Target: peptidyl-prolyl cis-trans isomerase FKBP12

Target sequence: MGVEKQVIRPGNGPKPAPGQTVTVHCTGFGKDGDLSQKFWSTKDEGQKPFSFQIGKGAVIKGWDEGVIGMQIGEVARLRCSSDYAYGAGGFPAWGIQPNSVLDFEIEVLSVQ

Starting minibinder sequence: SKFERKAKKLLKKIMKMVKELKKMAKDKKNIDKKKLAEKRKEFDEEVEPEFEELEEKPGDNYGYFAQVSMTFHQAANLLDALQ

A model of the two together, with the target as the first chain:
Amino acid sequence: MGVEKQVIRPGNGPKPAPGQTVTVHCTGFGKDGDLSQKFWSTKDEGQKPFSFQIGKGAVIKGWDEGVIGMQIGEVARLRCSSDYAYGAGGFPAWGIQPNSVLDFEIEVLSVQ
Amino acid sequence: SKFERKAKKLLKKIMKMVKELKKMAKDKKNIDKKKLAEKRKEFDEEVEPEFEELEEKPGDNYGYFAQVSMTFHQAANLLDALQ
């Protein structure tokens, strides 16, 4: 599977259904090929929780497929293979090299 | 492709804006309000319409659209925070 999940803190609410809007805190890792290095976070100064419509291709595949299985209140670390993230193109402006595996620590805050 | 070219071009524009907004955020006491208003206008009149155009046709371009989307929201959040 292109996304692997490690639960850090279980949730206790419903899981998102495709088409619903999910709001998350997220921190992304994998800068310069190093899974210990952060490249982005909703907790960075001036940022706020991120909302997206799940299952609609509005975000990378790893989020669409990984977050669908998460309950409200759950914190998990998602490990996304490159084809479930930014692929062969990477995201050079954010320090994500081609074919990078990325980790995302995600907290589901709400589902609407 | 035409989508990829548009997405890369928009991404460069937004990344430049984010860099400038981050500089303003580091010195909140001395924010140039006229420059901030100019960036808000550029965002509303140029960046947002271009993003909405890409959003209508994401297709199989998850990677390029995701890059633009993440950076778009980063810029929007910075603009809101600096007001």

All structures and effects on binding described here are computed predictions, not measurements.

## Trial 1: K28R

K28R replaces a binder loop lysine that forms a salt bridge with target Glu45. Predicted binding is essentially unchanged, and the starting design remains the incumbent, the best design so far. Arginine keeps the bridge, suggesting that either positive side chain serves.

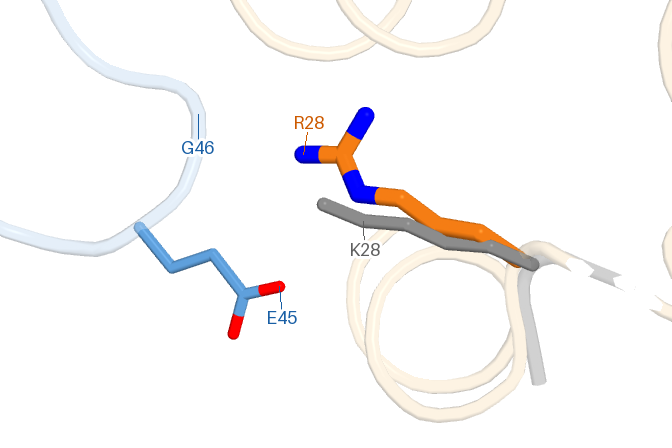
K28R near target Glu45 and Gly46, with the old side chain gray, the new one orange and target residues blue. In every panel, a dashed line is a polar contact in that particular model; the text counts only contacts that most of the models share.

## Trial 2: Q67F+M70K

Q67F+M70K alters binder helix 3. Gln67 lies against target Tyr86 and Phe91 and hydrogen-bonds to the Gly90 backbone, while Met70 meets target Trp40 and Trp94. The calculation disfavors the pair. The variant cannot be placed reliably; burying a charge between tryptophans or losing the hydrogen bond could be responsible.

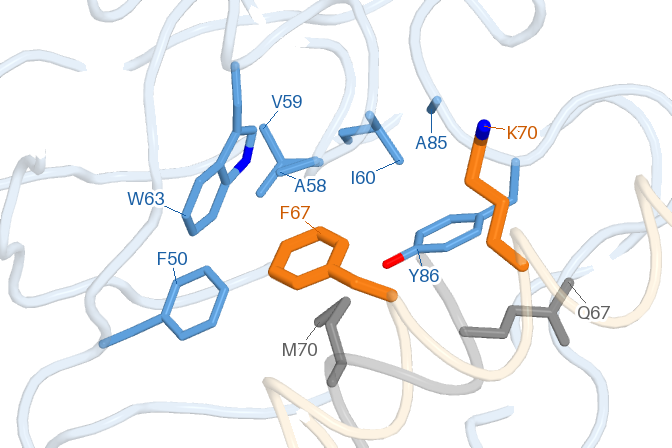
Q67F+M70K with target Phe50, Ile60, Trp63 and Tyr86.

## Trial 3: M15Q

M15Q changes a helix 1 methionine that touches target Ala93 and Trp94. The model has no clear preference, so Met15 stays. Glutamine retains only the Ala93 contact, implying that reaching Trp94 from here matters little in this design.

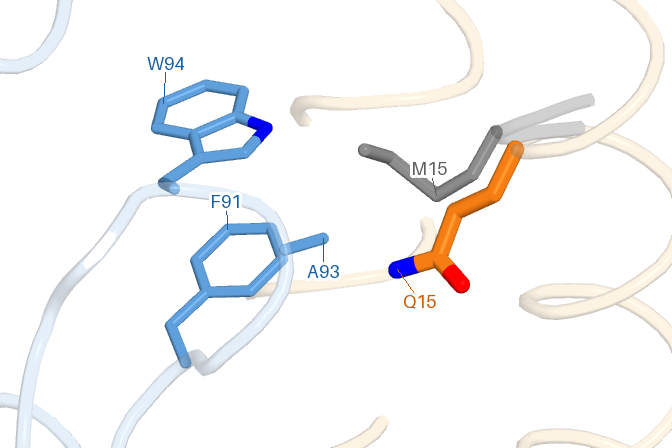
M15Q beside target Phe91, Ala93 and Trp94.

## Trial 4: Y62F+M70V

Y62F+M70V removes the hydroxyl from binder Tyr62, which rests on target Gly57, Ile60 and Lys61, and shortens the side chain facing target Trp40 and Trp94. The variant is predicted to bind more weakly. No dependable binding mode emerges. Valine may be too short to reach the tryptophans, although its effect is not isolated.

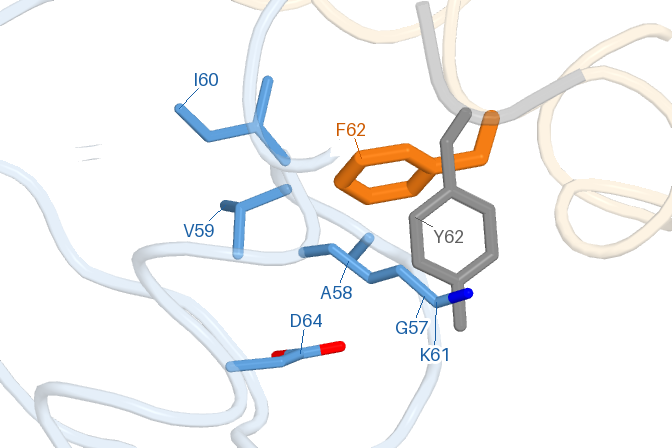
Y62F, with the variant laid onto the earlier design's pose, near target Gly57, Ile60 and Lys61.

## Trial 5: F65L

F65L replaces a helix 3 ring that lies against target Ala58. By the model, this variant is less likely to bind. Its placement is uncertain, but a flat ring plausibly covers this target loop better than a branched side chain.

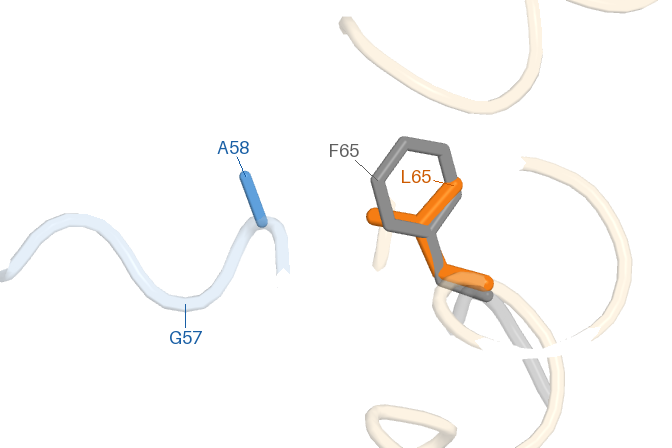
F65L beside target Gly57 and Ala58.

## Trial 6: L11Y+A66M

L11Y+A66M enlarges two binder residues: Leu11 in helix 1, touching target Phe91, and Ala66 in helix 3, touching target Ile60. Predicted binding is about the same, and neither substitution is kept. The binder nevertheless sits differently. Its Tyr11 hydrogen-bonds to the target backbone at Gly57, Val59 and Ile60, and its Met66 reaches target Trp40, Trp63, Trp94 and Phe104. These contacts apparently replace the old arrangement without improving on it.

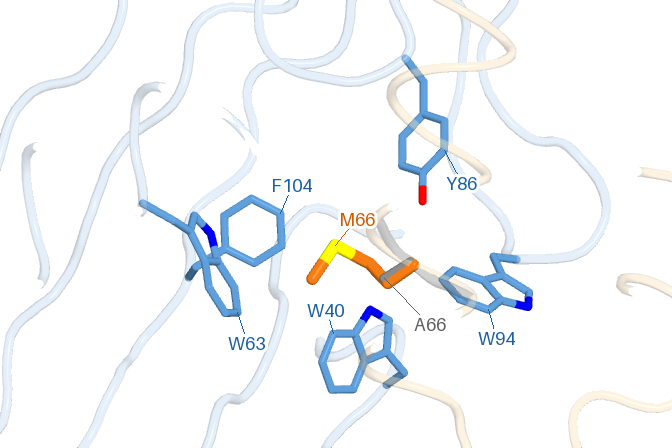
A66M, with the old binder laid onto the new pose, among target Trp40, Trp63, Trp94 and Phe104.

## Trial 7: G63A

G63A adds a methyl group at a helix 3 position that only grazes target Ala85 and Tyr86. The variant is predicted to bind more tightly and becomes the incumbent. Contact remains marginal and does not explain the gain. Alanine may instead stabilize the helix, being less flexible than glycine.

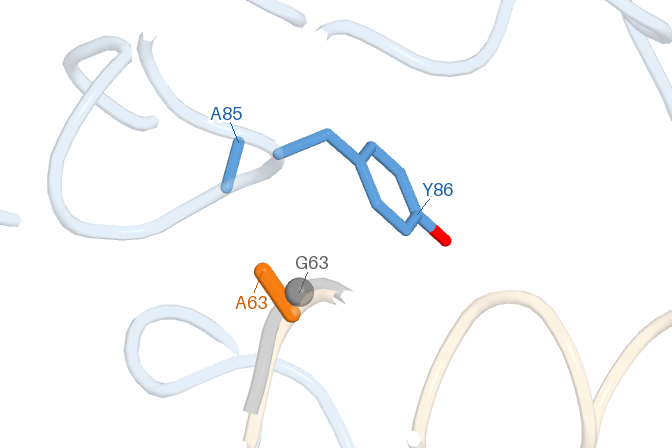
G63A near target Ala85 and Tyr86.

## Trial 8: Y62M+F65I

Y62M+F65I removes two binder rings. In the incumbent, Tyr62 touches target Ile60 and Lys61 and hydrogen-bonds to the Asp83 backbone, while Phe65 covers target Ala58. The calculation strongly disfavors the pair and yields no trustworthy complex. Given trial 5, losing Phe65 probably contributes.

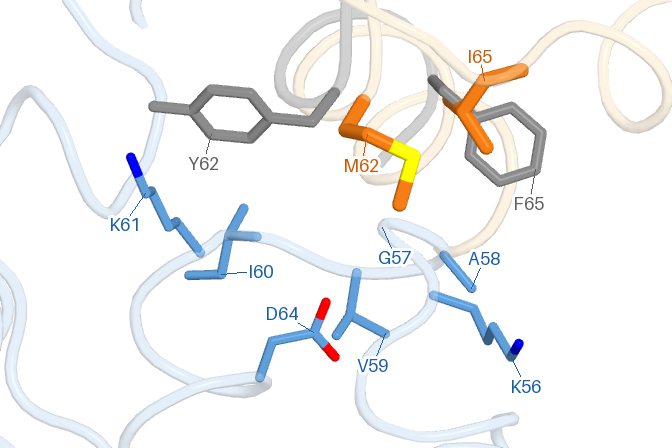
Y62M+F65I, laid onto the earlier design's pose, near target Ala58, Ile60 and Lys61.

## Trial 9: A25L+Q74F

A25L+Q74F changes helix 1 Ala25, which brushes target Glu45, and helix 3 Gln74, which lies against target Gln47 and hydrogen-bonds to it through the binder backbone. The variant is predicted to bind far better, and both substitutions carry forward.

Leu25 now rests against target Glu45. Phe74 preserves the Gln47 interactions and adds target Trp40, Asp44 and Trp94. Nearby, binder Met70 gains target Phe39 and Phe91, and binder Thr71 hydrogen-bonds to target Trp94. The new ring may seat helix 3 more snugly among the target's aromatic residues, though the credit belongs to the pair.

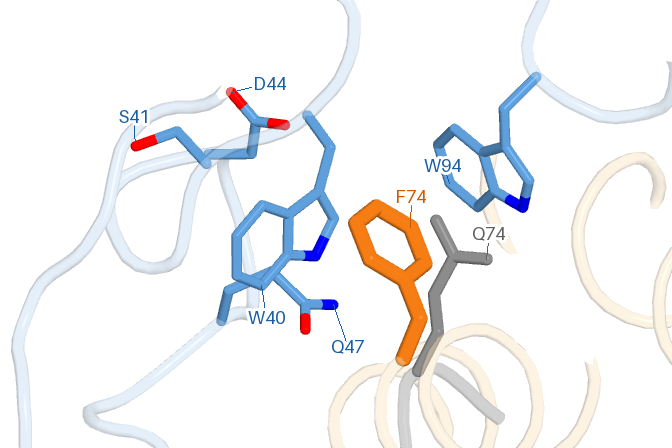
Q74F among target Trp40, Asp44, Gln47 and Trp94.

## Trial 10: P58K+Y62A

P58K+Y62A replaces a binder loop proline with no consistent target contact and a tyrosine that now only skims target Gly57. The calculation favors the variant, making it the incumbent. Lys58 lies along target Gly57 and Ala58, and Ala62 meets Gly57, while binder Ala81 loses target Gly46. A freer loop, a smaller side chain or both may permit a closer approach.

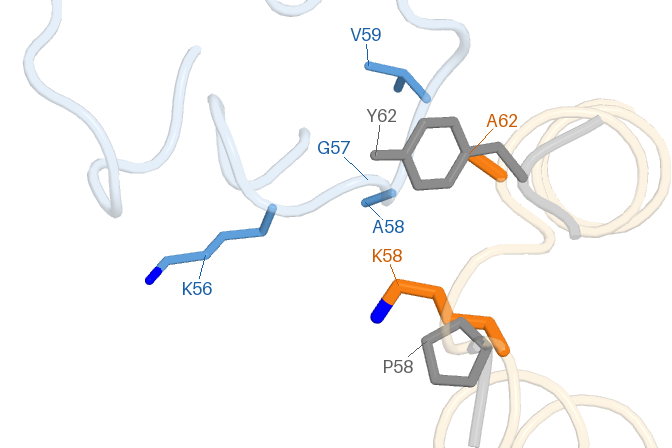
P58K+Y62A along target Lys56, Gly57, Ala58 and Val59.

## Trial 11: F74Q+N77S

F74Q+N77S removes the ring touching target Trp40, Asp44, Gln47 and Trp94, and shortens binder Asn77, which hydrogen-bonds to target Gln47 and lies against Gln47 and Lys48. Weaker binding is predicted. Gln74 holds only target Gln47, and Ser77 keeps its packing but loses the hydrogen bond. Binder Met70 also loses target Phe39 and Phe91. New contacts from binder Ala63 and His73 apparently cannot compensate.

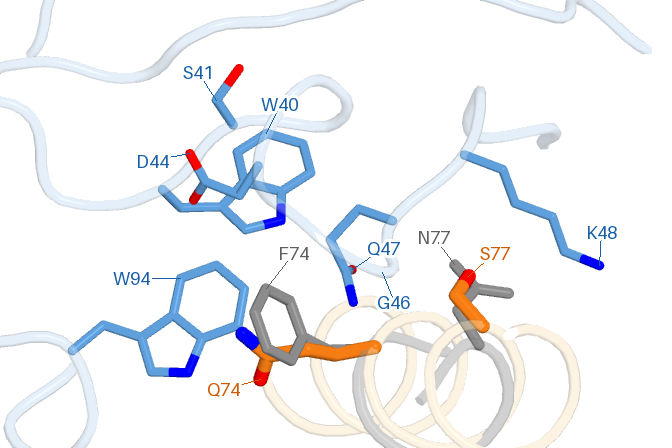
F74Q+N77S with target Trp40, Gln47, Lys48 and Trp94.

## Trial 12: N77S

N77S alone shortens the helix 3 residue facing target Gln47 and Lys48. This variant is predicted to bind far more weakly. Serine hydrogen-bonds to Gln47 but no longer packs against either residue, and binder Phe74 loses target Asp44. Asparagine seems able to supply bonding and packing together, whereas serine manages only one in each variant. The contacts do not explain why the penalty exceeds that of trial 11.

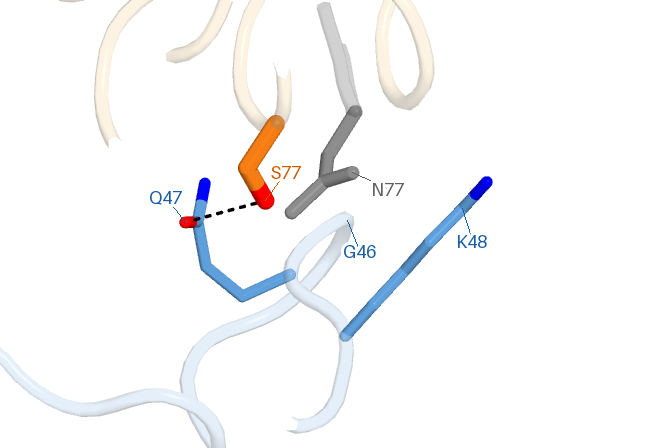
N77S beside target Gly46, Gln47 and Lys48.

## Trial 13: M15V+Q67V

M15V+Q67V shortens binder Met15, on target Ala93 and Trp94, and binder Gln67, which engages target Tyr86, Gly90 and Phe91. The model finds binding much less likely. Val15 trades target Trp94 for Phe91, and Val67 keeps only target Tyr86. Despite some gains elsewhere, binder Leu11, Lys58 and Phe65 lose target Ala93, Gly57 and Ala58, respectively. The missing hydrogen bond and valine's poor fit in helices may both contribute.

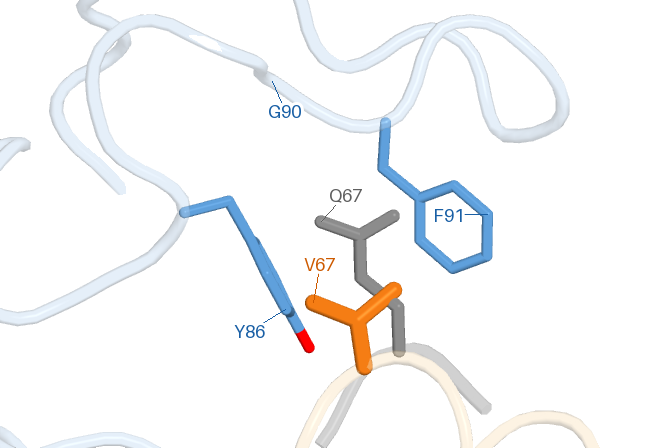
Q67V with target Tyr86, Gly90 and Phe91.

## Trial 14: L11A+L25R

L11A+L25R replaces two helix 1 leucines, the first touching target Phe91 and Ala93, the second target Glu45. The pair is strongly disfavored by the calculation. Ala11 scarcely reaches Phe91, while Arg25 lies against Glu45 and hydrogen-bonds to its backbone without forming a salt bridge. Binder Lys58, Phe65 and Phe74 also lose contacts. Reduced hydrophobic packing probably outweighs the new bond.

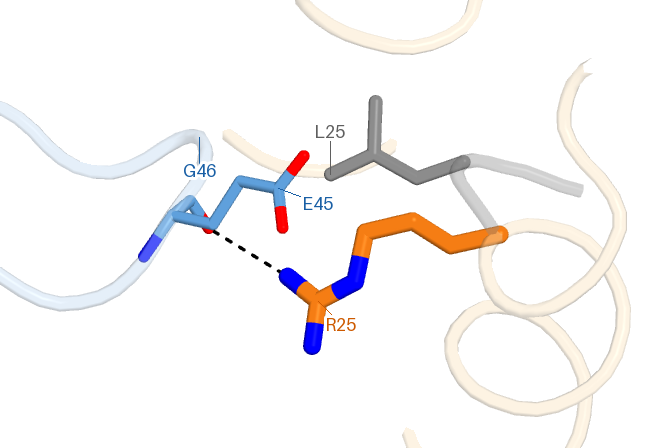
L25R near target Glu45 and Gly46.

## Trial 15: A66L+F74H

A66L+F74H enlarges binder Ala66, now against target Val59, and makes the ring beside target Trp40 and Trp94 more polar. The variant is predicted to bind far worse. Its position on the target is unresolved, so crowding by leucine and a poorer hydrophobic match for histidine remain conjectures.

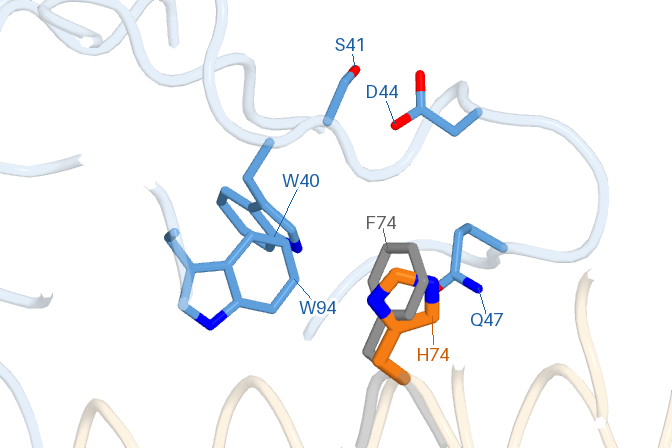
F74H among target Trp40, Asp44, Gln47 and Trp94.

## Trial 16: M15W+Q67Y

M15W+Q67Y puts aromatic rings in place of the methionine touching target Ala93 and Trp94 and the glutamine bonded to target Gly90. Much weaker binding is predicted. Both rings keep their predecessors' packing partners, but Tyr67 hydrogen-bonds to the backbone of target Tyr86 instead. Binder Leu11, Lys58 and Phe65 lose the same contacts as in trial 13, suggesting that larger residues at these positions also disturb the fit.

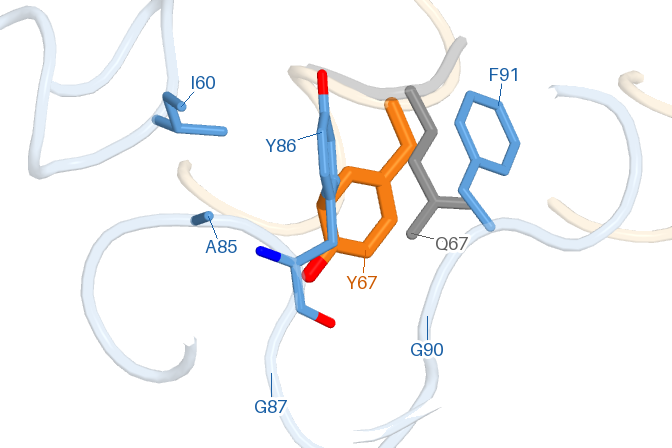
Q67Y with target Tyr86, Gly90 and Phe91.

## Trial 17: F65L+Q67L

F65L+Q67L replaces the ring on target Ala58 and the glutamine engaging target Tyr86, Gly90 and Phe91. By the model, the variant is far less likely to bind. Leu65 makes no lasting contact, Leu67 keeps the packing but cannot form glutamine's hydrogen bond, and binder Leu11 loses target Ala93. F65L was already disfavored alone, so the cost of the missing bond is uncertain.

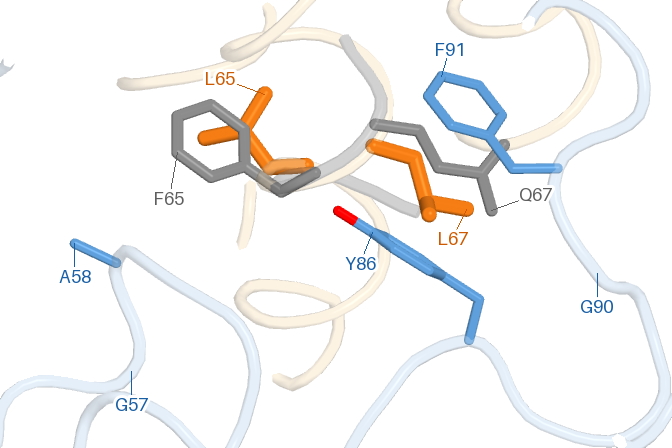
F65L+Q67L with target Ala58, Tyr86, Gly90 and Phe91.

## Final design and target preferences

The best design is the incumbent from trial 10, carrying A25L+P58K+Y62A+G63A+Q74F. It is predicted to bind far more tightly than the start, with a confidently modelled interface.

Final sequence: SKFERKAKKLLKKIMKMVKELKKMLKDKKNIDKKKLAEKRKEFDEEVEPEFEELEEKKGDNAAYFAQVSMTFHFAANLLDALQ

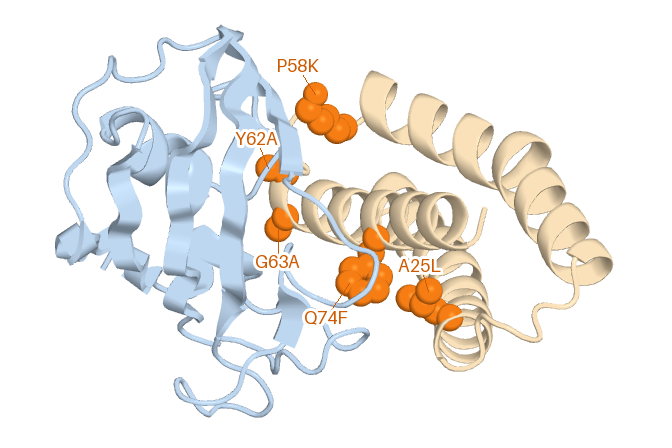
The final complex, with the target pale blue, the binder pale orange and side chains that differ from the start as orange spheres.

The predictions favor a helix that presents hydrophobic side chains to the target's aromatic residues. Binder Met70 and Phe74 meet target Trp40 and Trp94, supported from helix 1 by Leu11 and Met15 around target Ala93 and by Leu25 on target Glu45. Amides that both pack and hydrogen-bond flank this center: binder Gln67 at the target's Gly90 backbone, and binder Asn77 at target Gln47. Along the target's Gly57–Val59 loop, the favored binder has aromatic Phe65, flexible Lys58 and small alanines at 62 and 66.

Single substitutions support alanine over glycine at binder position 63, phenylalanine over leucine at 65 and asparagine over serine at 77. The remaining preferences rest on paired substitutions. With that caution, the predictions argue against a charged or shortened residue at 70, a polar one at 74, replacing Gln67 with aliphatic or aromatic residues, and giving up the leucines at 11 and 25.